Biochemist: The target is an anti-sigma factor antagonist from Pseudomonadota.

Target sequence: MNLELETRNDVLILRLTGRLDSSSSPELERMVNEQLGAGTQRLVFDFSALDYISSAGLRVILLAGKKLRASKGKLVLVGLRDMVREVFEMSGFLTLFAVADTVDEGLAKV

Starting binder sequence: SLEAIIRLTKRDIKRDKEEIEYLKDQKKQVKEQIKKVKASPDAKEELSKIYLRALKAQLKWIKRRLKEVKKFLKINKANLKEFKELLAQ

Backbone model:
């Protein structure tokens, strides 16, 4: 899994490539916790290059959302497709977060 | 060439076997997580119910993908046998 960071106008964009599973989730979790601890209030997850998400990955996304809600921050999920979209849609996960098809659309929602 | 086709087929068989093992491990992990969520004191909370549905969706997808990759493996093994027999002529 590859994790890329970008900041635009105080919005942190995390781009995920490959598979988010128990072997790759610790890197994402550390990054999210560091950024939220440093005061990040607006976060975009870009899933457009992510092919698979496991229980470990789902937990990281859910906990990030919970932390941002507690601090009155914003979280947007961008670029959901294939298996990842199916899991998020079937679960009701998308009722918890704003969703967009592209990063530019997601930036308008944070 | 037939030798190149054989090499590509062997590569695909290896990839299929590795994917099957990965998916079997993922299946085991998600089943354990489902048990843990169902047994947790928070099992009735809305966030836990959403998470549990996500885990069940992941499991369903894994089962479908396992069937698909096992089918590819069977086909690739049969093709490899045929290509090797052709090369030996």
């Amino acid at each position: 899994m590859n994790l890329e960071l970008e900041t635009r106008n105080d919005v942190l964009i995390l781009r995920l490539t490959g598979r988010l599973d128990s072997s790759s989730s610790p890197e994402l979790e550390r990054m999210v916790n560091e950024q939220l601890g440093a005061g990040t209030q607006r976060l975009v997850f870009d899933f457009s290059a992510l092919d698979y998400i496991s229980s470990a990955g789902l937990r990281v996304i859910l906990l990030a959302g919970k932390k941002l809600r507690a601090s009155k921050g914003k979280l947007v999920l961008v670029g959901l497709r294939d298996m990842v979209r199916e899991v998020f849609e079937m679960s009701g996960f998308l009722t918890l977060f704003a969703v967009a098809d592209t990063v530019d659309e997601g930036l308008a929602k944070v | 060439s037939l030798e190149a086709i054989i090499r590509l087929t062997k590569r695909d068989i290896k990839r299929d076997k590795e994917e099957i093992e990965y998916l079997k491990d993922q299946k085991k992990q998600v089943k354990e997580q489902i048990k843990k969520v169902k047994a947790s004191p928070d099992a009735k909370e809305e966030l836990s119910k959403i998470y549990l549905r996500a885990l069940k969706a992941q499991l369903k997808w894994i089962k479908r993908r396992l069937k698909e990759v096992k089918k590819f493996l069977k086909i690739n093994k049969a093709n490899l046998k045929e290509f090797k027999e052709l090369l030996a002529q």

Structural biologist: All structures and binding effects here are computed, not measured.

Biochemist: The first mutant combines L47->V and W61->M in the binder's second helix. L47 rests on target L62, and W61 on target Y52 and M83. Is binding up, down or flat?

Structural biologist: Sharply down in the prediction, with no reliable pose. Both side chains shrink, probably sacrificing hydrophobic contact, though neither can be blamed individually.

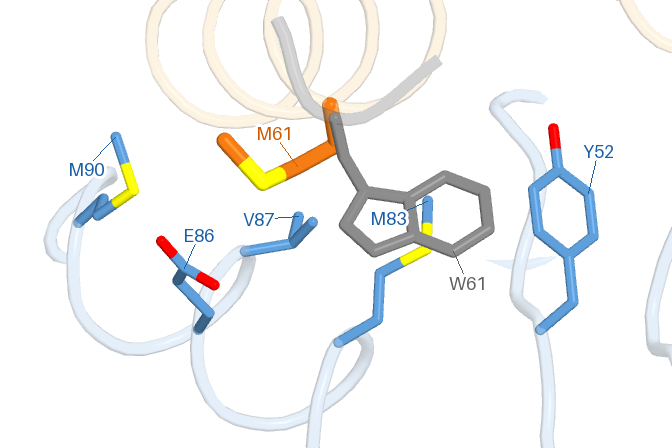
W61->M near target Y52 and M83, with the old side chain gray, the new one orange and target residues blue. The close-ups each come from a single predicted structure, whose polar contacts are dashed; only those that persist from model to model count as bonds in the text.

Biochemist: Next come E19->Y and I50->E. First-helix E19 forms a salt bridge with target R19; second-helix I50 lies against target S91, F93 and L96. Does this retain less affinity than the parent?

Structural biologist: Yes, far less is predicted, and placement is uncertain. Removing a charge pair and putting a carboxylate against hydrophobic residues could each hurt.

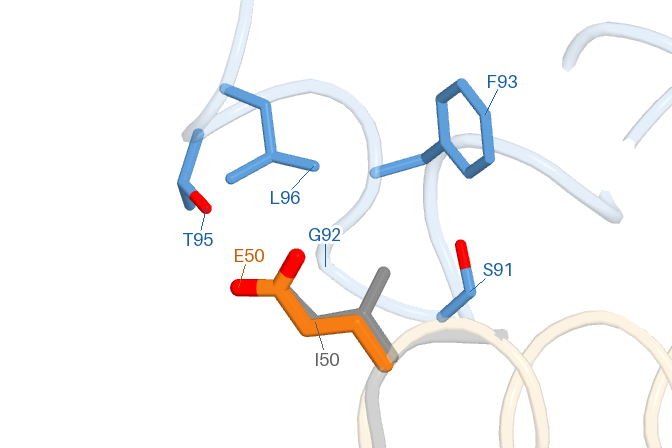
I50->E, laid onto the parent's pose, near target S91, F93 and L96.

Biochemist: Second-helix Q58 hydrogen-bonds to target Y52 and the S55 backbone, and contacts S54 and M83. How does Q58->S stack up?

Structural biologist: Ahead in predicted binding, so it becomes the parent. Serine only grazes target Y52, I53, M83 and V87. Lost bonds don't explain a gain; perhaps glutamine is crowded here, or costly to strip of water.

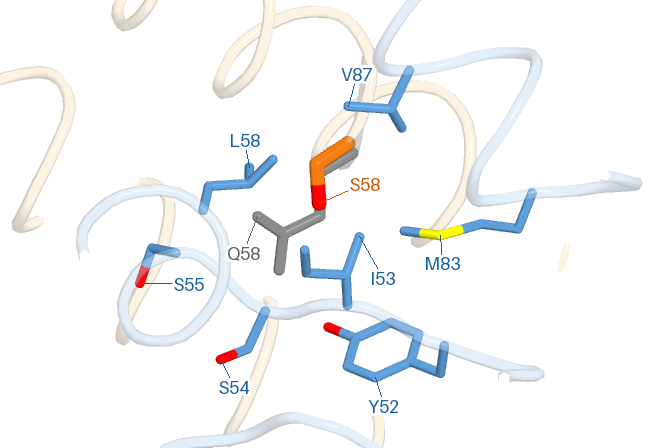
Q58->S near target Y52, S55 and M83.

Biochemist: Do Q29->H and I50->L make a better binder? First-helix Q29 just brushes target S22 and S55, while I50 sits against target S91, F93 and L96.

Structural biologist: No, a much worse one in the model. Histidine hydrogen-bonds to target S55, and leucine meets L62, G92, F93 and L96 but leaves S91. These contacts don't explain the drop or single out either mutation.

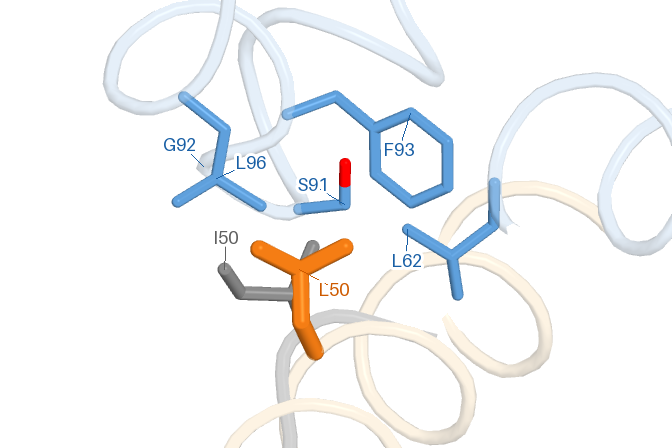
I50->L near target L62, F93 and L96.

Biochemist: S58->Q replaces that lightly touching serine, and F72->H changes a second-helix residue without lasting target contact. Up, down or flat?

Structural biologist: Down, by prediction. Glutamine recovers its former contacts, hydrogen bonds included, and histidine makes no stable ones. That fits the earlier preference for serine, though F72->H may contribute.

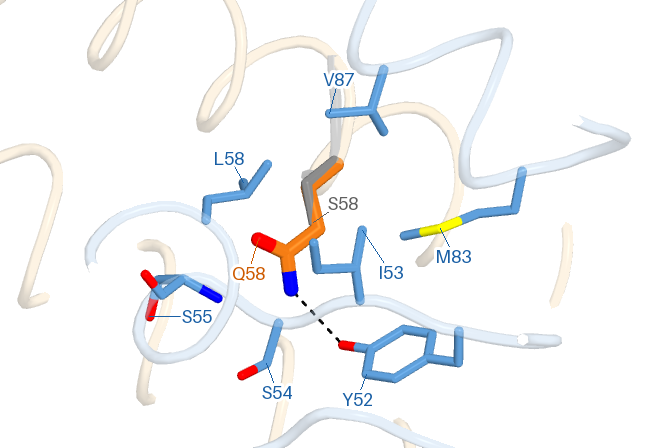
S58->Q near target Y52, S55 and M83.

Biochemist: S48, in the second helix, has no regular contact with the target. Does S48->G retain less affinity?

Structural biologist: No, expected affinity is about the same, and the parent stays. Glycine doesn't engage the target either, and any helix destabilization seems to matter little.

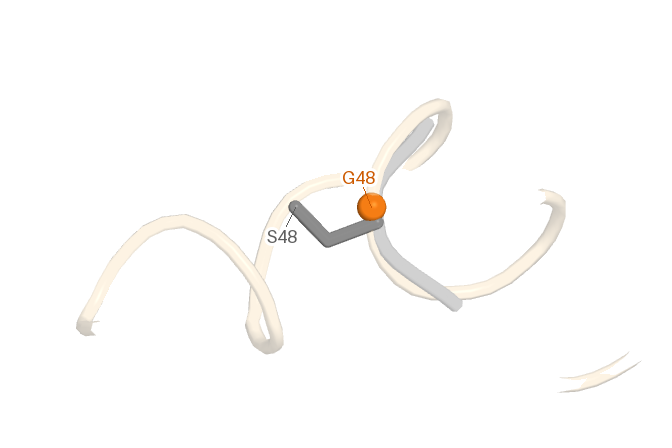
S48->G, with no target residue close enough to show.

Biochemist: In this parent, L47 leans on target L62 and K66. How does L47->Q compare?

Structural biologist: It falls behind in the model. Glutamine contacts target L96 instead, and binder I50 loses target S91. A polar amide probably suits this greasy patch less well.

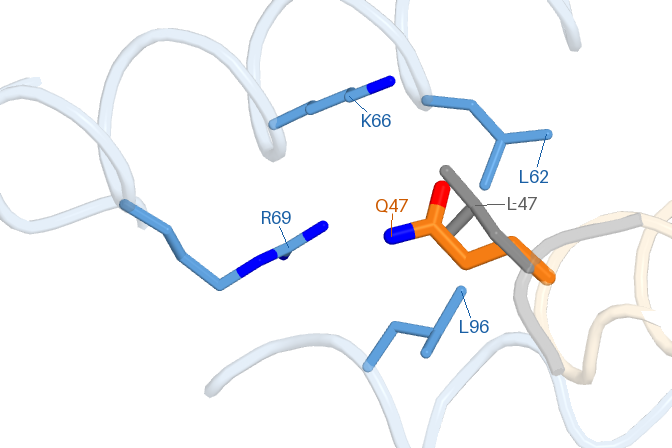
L47->Q near target L62, K66 and L96.

Biochemist: Second-helix Y51 hydrogen-bonds to the target's S55 backbone and lies across L58, R59 and L62. Does Y51->H improve the binder?

Structural biologist: No, predicted binding is far weaker. Histidine keeps only target L62. Its smaller ring apparently can't cover that surface or reach the backbone.

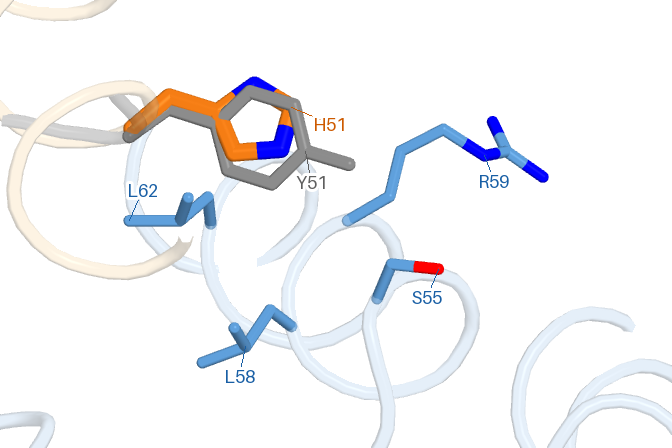
Y51->H near target S55, L58, R59 and L62.

Biochemist: Now Y51->M replaces that tyrosine, while A54->Y changes a nearby alanine touching target L58. Which way does binding go?

Structural biologist: Steeply down in the prediction. Methionine contacts target S55 and L58 without the hydrogen bond. The new tyrosine bonds to the target's I53 backbone and meets S54, S55, L58 and V87. Elsewhere, binder Y22, Q29 and I62 gain contacts while Q33, L47 and L55 lose some. The added bulk may shift the binder, but losing Y51 could suffice.

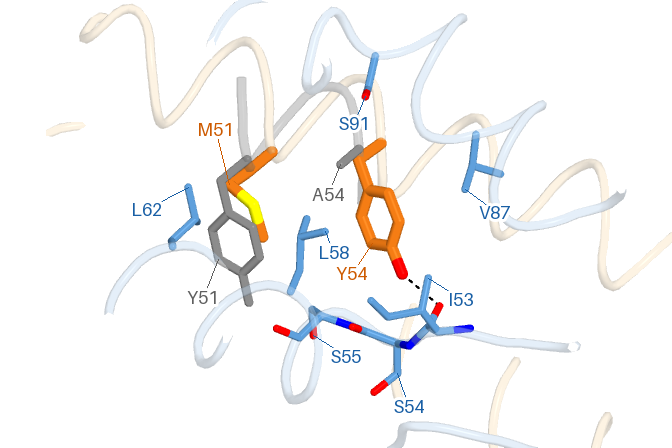
A54->Y and Y51->M near target I53, S55, L58 and V87.

Biochemist: First-helix Q26 rests on and hydrogen-bonds to target Y52, and A54 touches target L58. Do Q26->V and A54->S leave less affinity?

Structural biologist: Yes, much less is expected, and no convincing complex emerges. Valine can't make that bond, and serine brings a hydroxyl to a hydrophobic contact; either might be responsible.

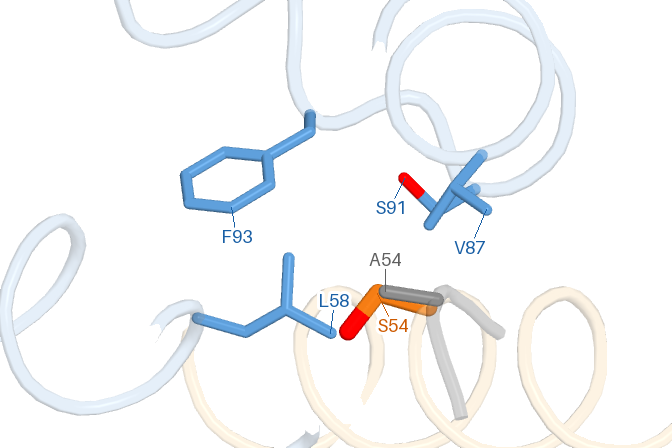
A54->S near target L58, V87 and F93.

Biochemist: Where does Y51->N stand, replacing the ring that spans target L58, R59 and L62 and bonds to S55?

Structural biologist: Far behind the parent in the prediction, without a dependable pose. Asparagine can hydrogen-bond, but is probably too short and polar to substitute.

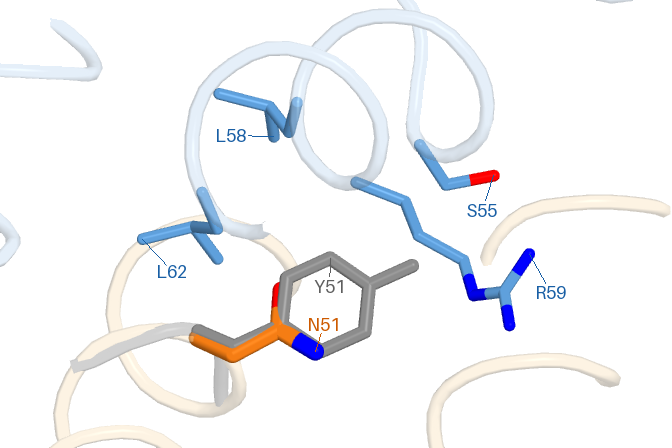
Y51->N near target S55, L58, R59 and L62.

Biochemist: Does Y51->W, a larger aromatic at that same site, give a better binder?

Structural biologist: No, a far poorer one as modelled. Tryptophan contacts target S55, L58 and R59 but loses L62 and the backbone bond. Binder Q33, L47 and A54 lose contacts too. Tyrosine's particular shape and hydroxyl seem to matter more than size.

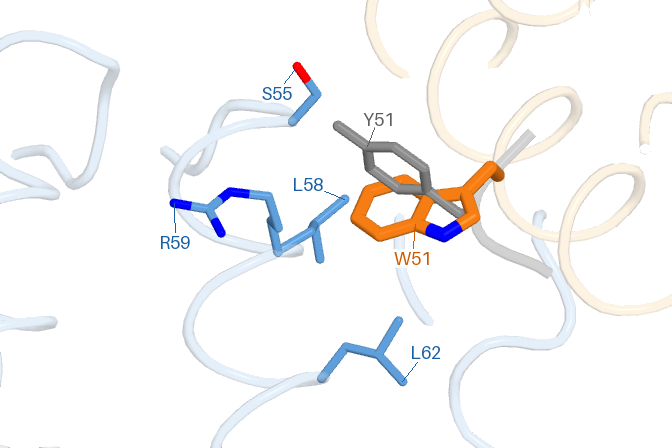
Y51->W near target S55, L58, R59 and L62.

Biochemist: Take Y22->D with Q26->I, in the first helix. Y22 lies against target R19 and Y52 and hydrogen-bonds to D21; Q26 bonds to target Y52. Up, down or flat?

Structural biologist: Predicted binding is heavily down, with no trustworthy placement. Aspartate removes the ring and may repel target D21, while isoleucine lacks glutamine's hydrogen-bonding group. Their effects can't be separated.

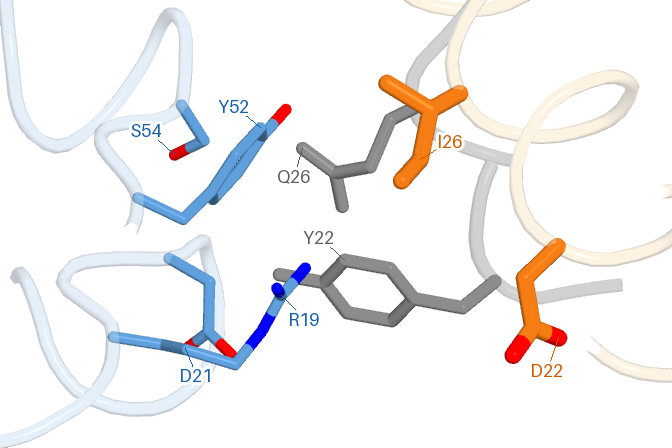
Q26->I and Y22->D near target R19, D21 and Y52.

Biochemist: L47->M changes the leucine on target L62 and K66, and L87->K changes a residue near the binder's C-terminus with no persistent target contact. Is affinity lower?

Structural biologist: No, it is predicted to rise, making this the parent. Methionine contacts target K66, F93 and L96, while the lysine stays unengaged. Binder E46 gains a salt bridge with target R69, and I50 reaches target L62. A flexible hydrophobic chain plausibly fits better, although L87->K may share the credit.

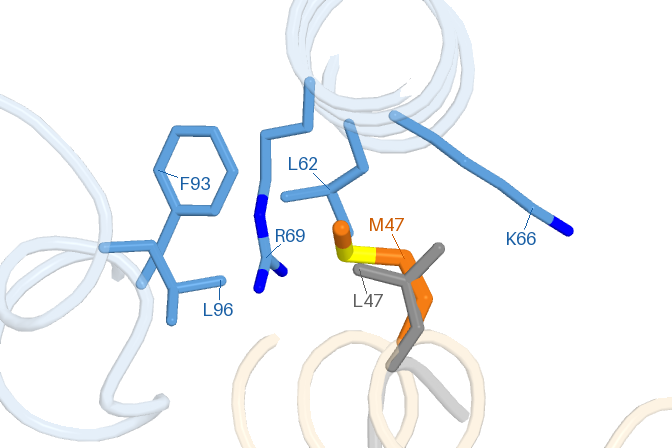
L47->M near target K66, F93 and L96.

Biochemist: How does E46->R fare, changing the second-helix glutamate now paired with target R69?

Structural biologist: It trails far behind in predicted binding. Arginine hydrogen-bonds to target T95 but puts positive charge beside R69, and binder I50 loses target L62. Repulsion replacing attraction is the likely cause.

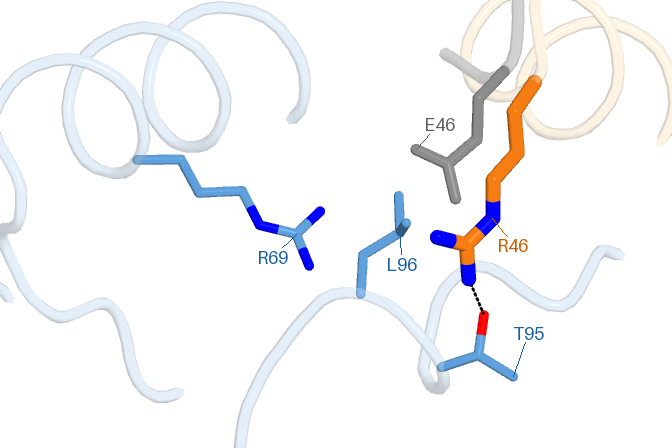
E46->R near target R69 and T95.

Biochemist: K38, in the first helix, makes no lasting target contact. Does K38->E make a better binder?

Structural biologist: No, the prediction is essentially unchanged, so the parent stands. Glutamate is equally uninvolved, suggesting that charge matters little here.

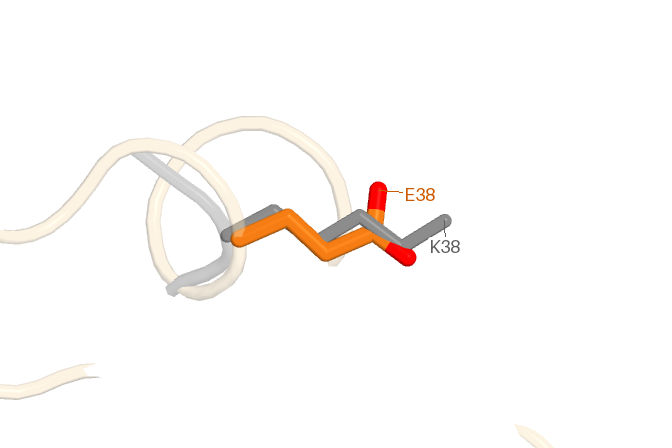
K38->E, with no target residue near enough to draw.

Biochemist: Consider I50->S with Y51->E. I50 touches target L62, S91, F93 and L96; Y51 bonds to target S55 and covers L58, R59 and L62. Which way does this move binding?

Structural biologist: Far down, in a prediction that finds no credible pose. Smaller, polar side chains together probably dismantle the central hydrophobic contact.

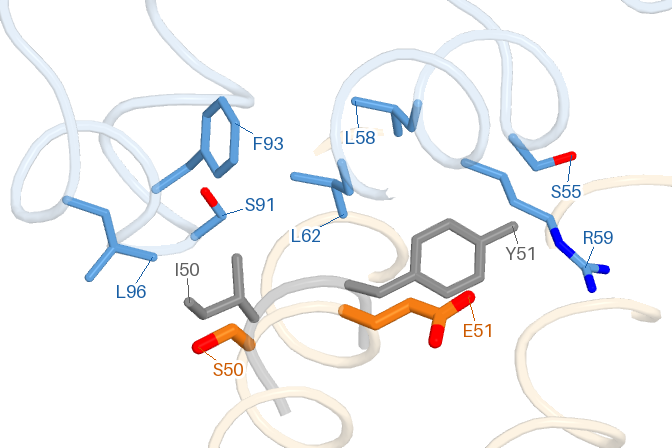
Y51->E and I50->S, laid onto the parent's pose, near target L58, L62 and F93.

Biochemist: E46 pairs with target R69, and second-helix R53 rests on target S91 and bonds to its backbone. Do E46->V and R53->L retain less affinity?

Structural biologist: Yes, less is predicted. Valine makes no stable contact, leucine keeps target S91 without the bond, and binder I50 loses target L62. Either missing polar interaction could account for it.

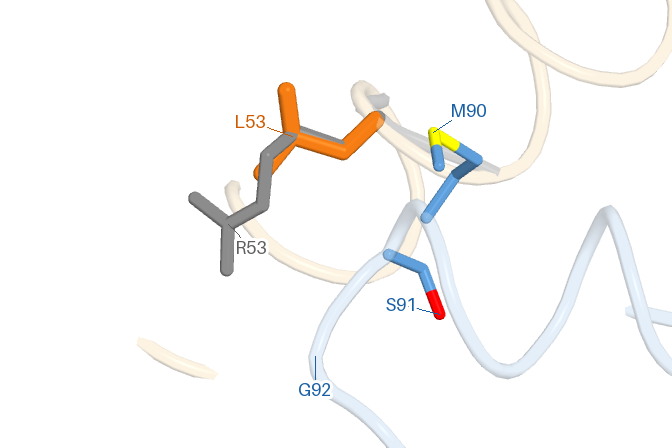
R53->L near target M90, S91 and G92.

Biochemist: Second-helix A57 sits against target V87 and M90. How does A57->L measure up?

Structural biologist: Behind the parent, as computed. Leucine keeps both and adds target S91. Binder Q29, M47 and I50 pick up contacts, but I50 loses target L62 and S91, and the E46 salt bridge disappears. Extra bulk seems to nudge the helix out of position.

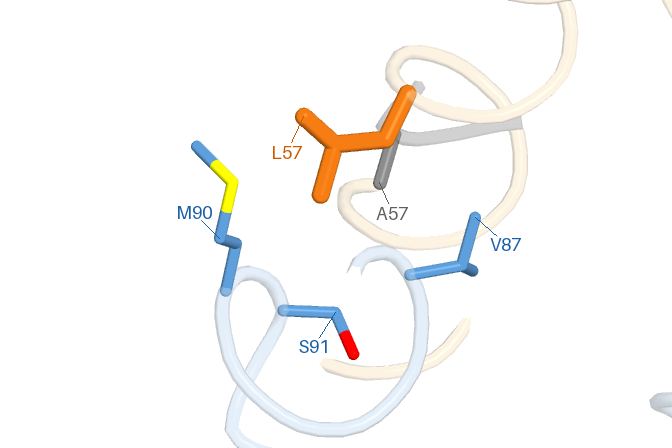
A57->L near target V87, M90 and S91.

Biochemist: Which design comes out best overall?

Structural biologist: The one carrying Q58->S, L47->M and L87->K. Its predicted binding is far better than the start's, with a confidently modelled interface.

Final sequence: SLEAIIRLTKRDIKRDKEEIEYLKDQKKQVKEQIKKVKASPDAKEEMSKIYLRALKASLKWIKRRLKEVKKFLKINKANLKEFKELKAQ

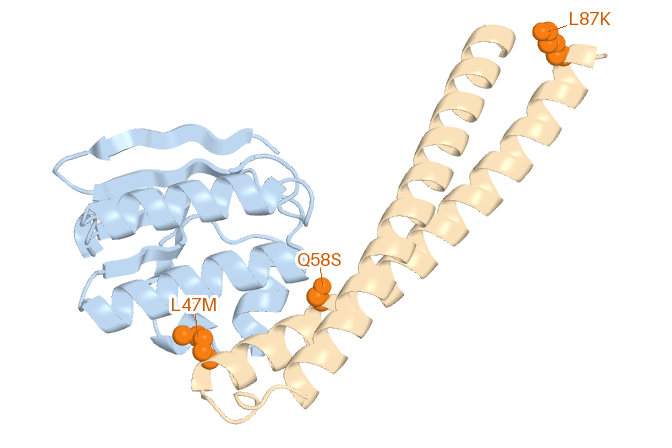
The final complex, target pale blue and binder pale orange, with side chains changed from the start as orange spheres.

Biochemist: So what does this target want from a binder?

Structural biologist: The predictions favor a hydrophobic center on the binder's second helix, with M47, I50 and Y51 covering target L58, L62, F93 and L96. Y51 has the clearest support, its ring and backbone hydrogen bond unmatched by any replacement tried. Small side chains are preferred at 57 and 58, and perhaps 54.

Around that center, they favor an acidic residue at 46 facing target R69. The best design also keeps binder R53 bonded to target S91, salt bridges from binder E19 and R64 to target R19 and E86, and binder Y22, Q26 and W61 around target Y52, though none of these is changed on its own.

The models argue against positive charge at 46, polar residues at 47 and probably 50, and extra bulk at 57 or 58, even when it adds contacts.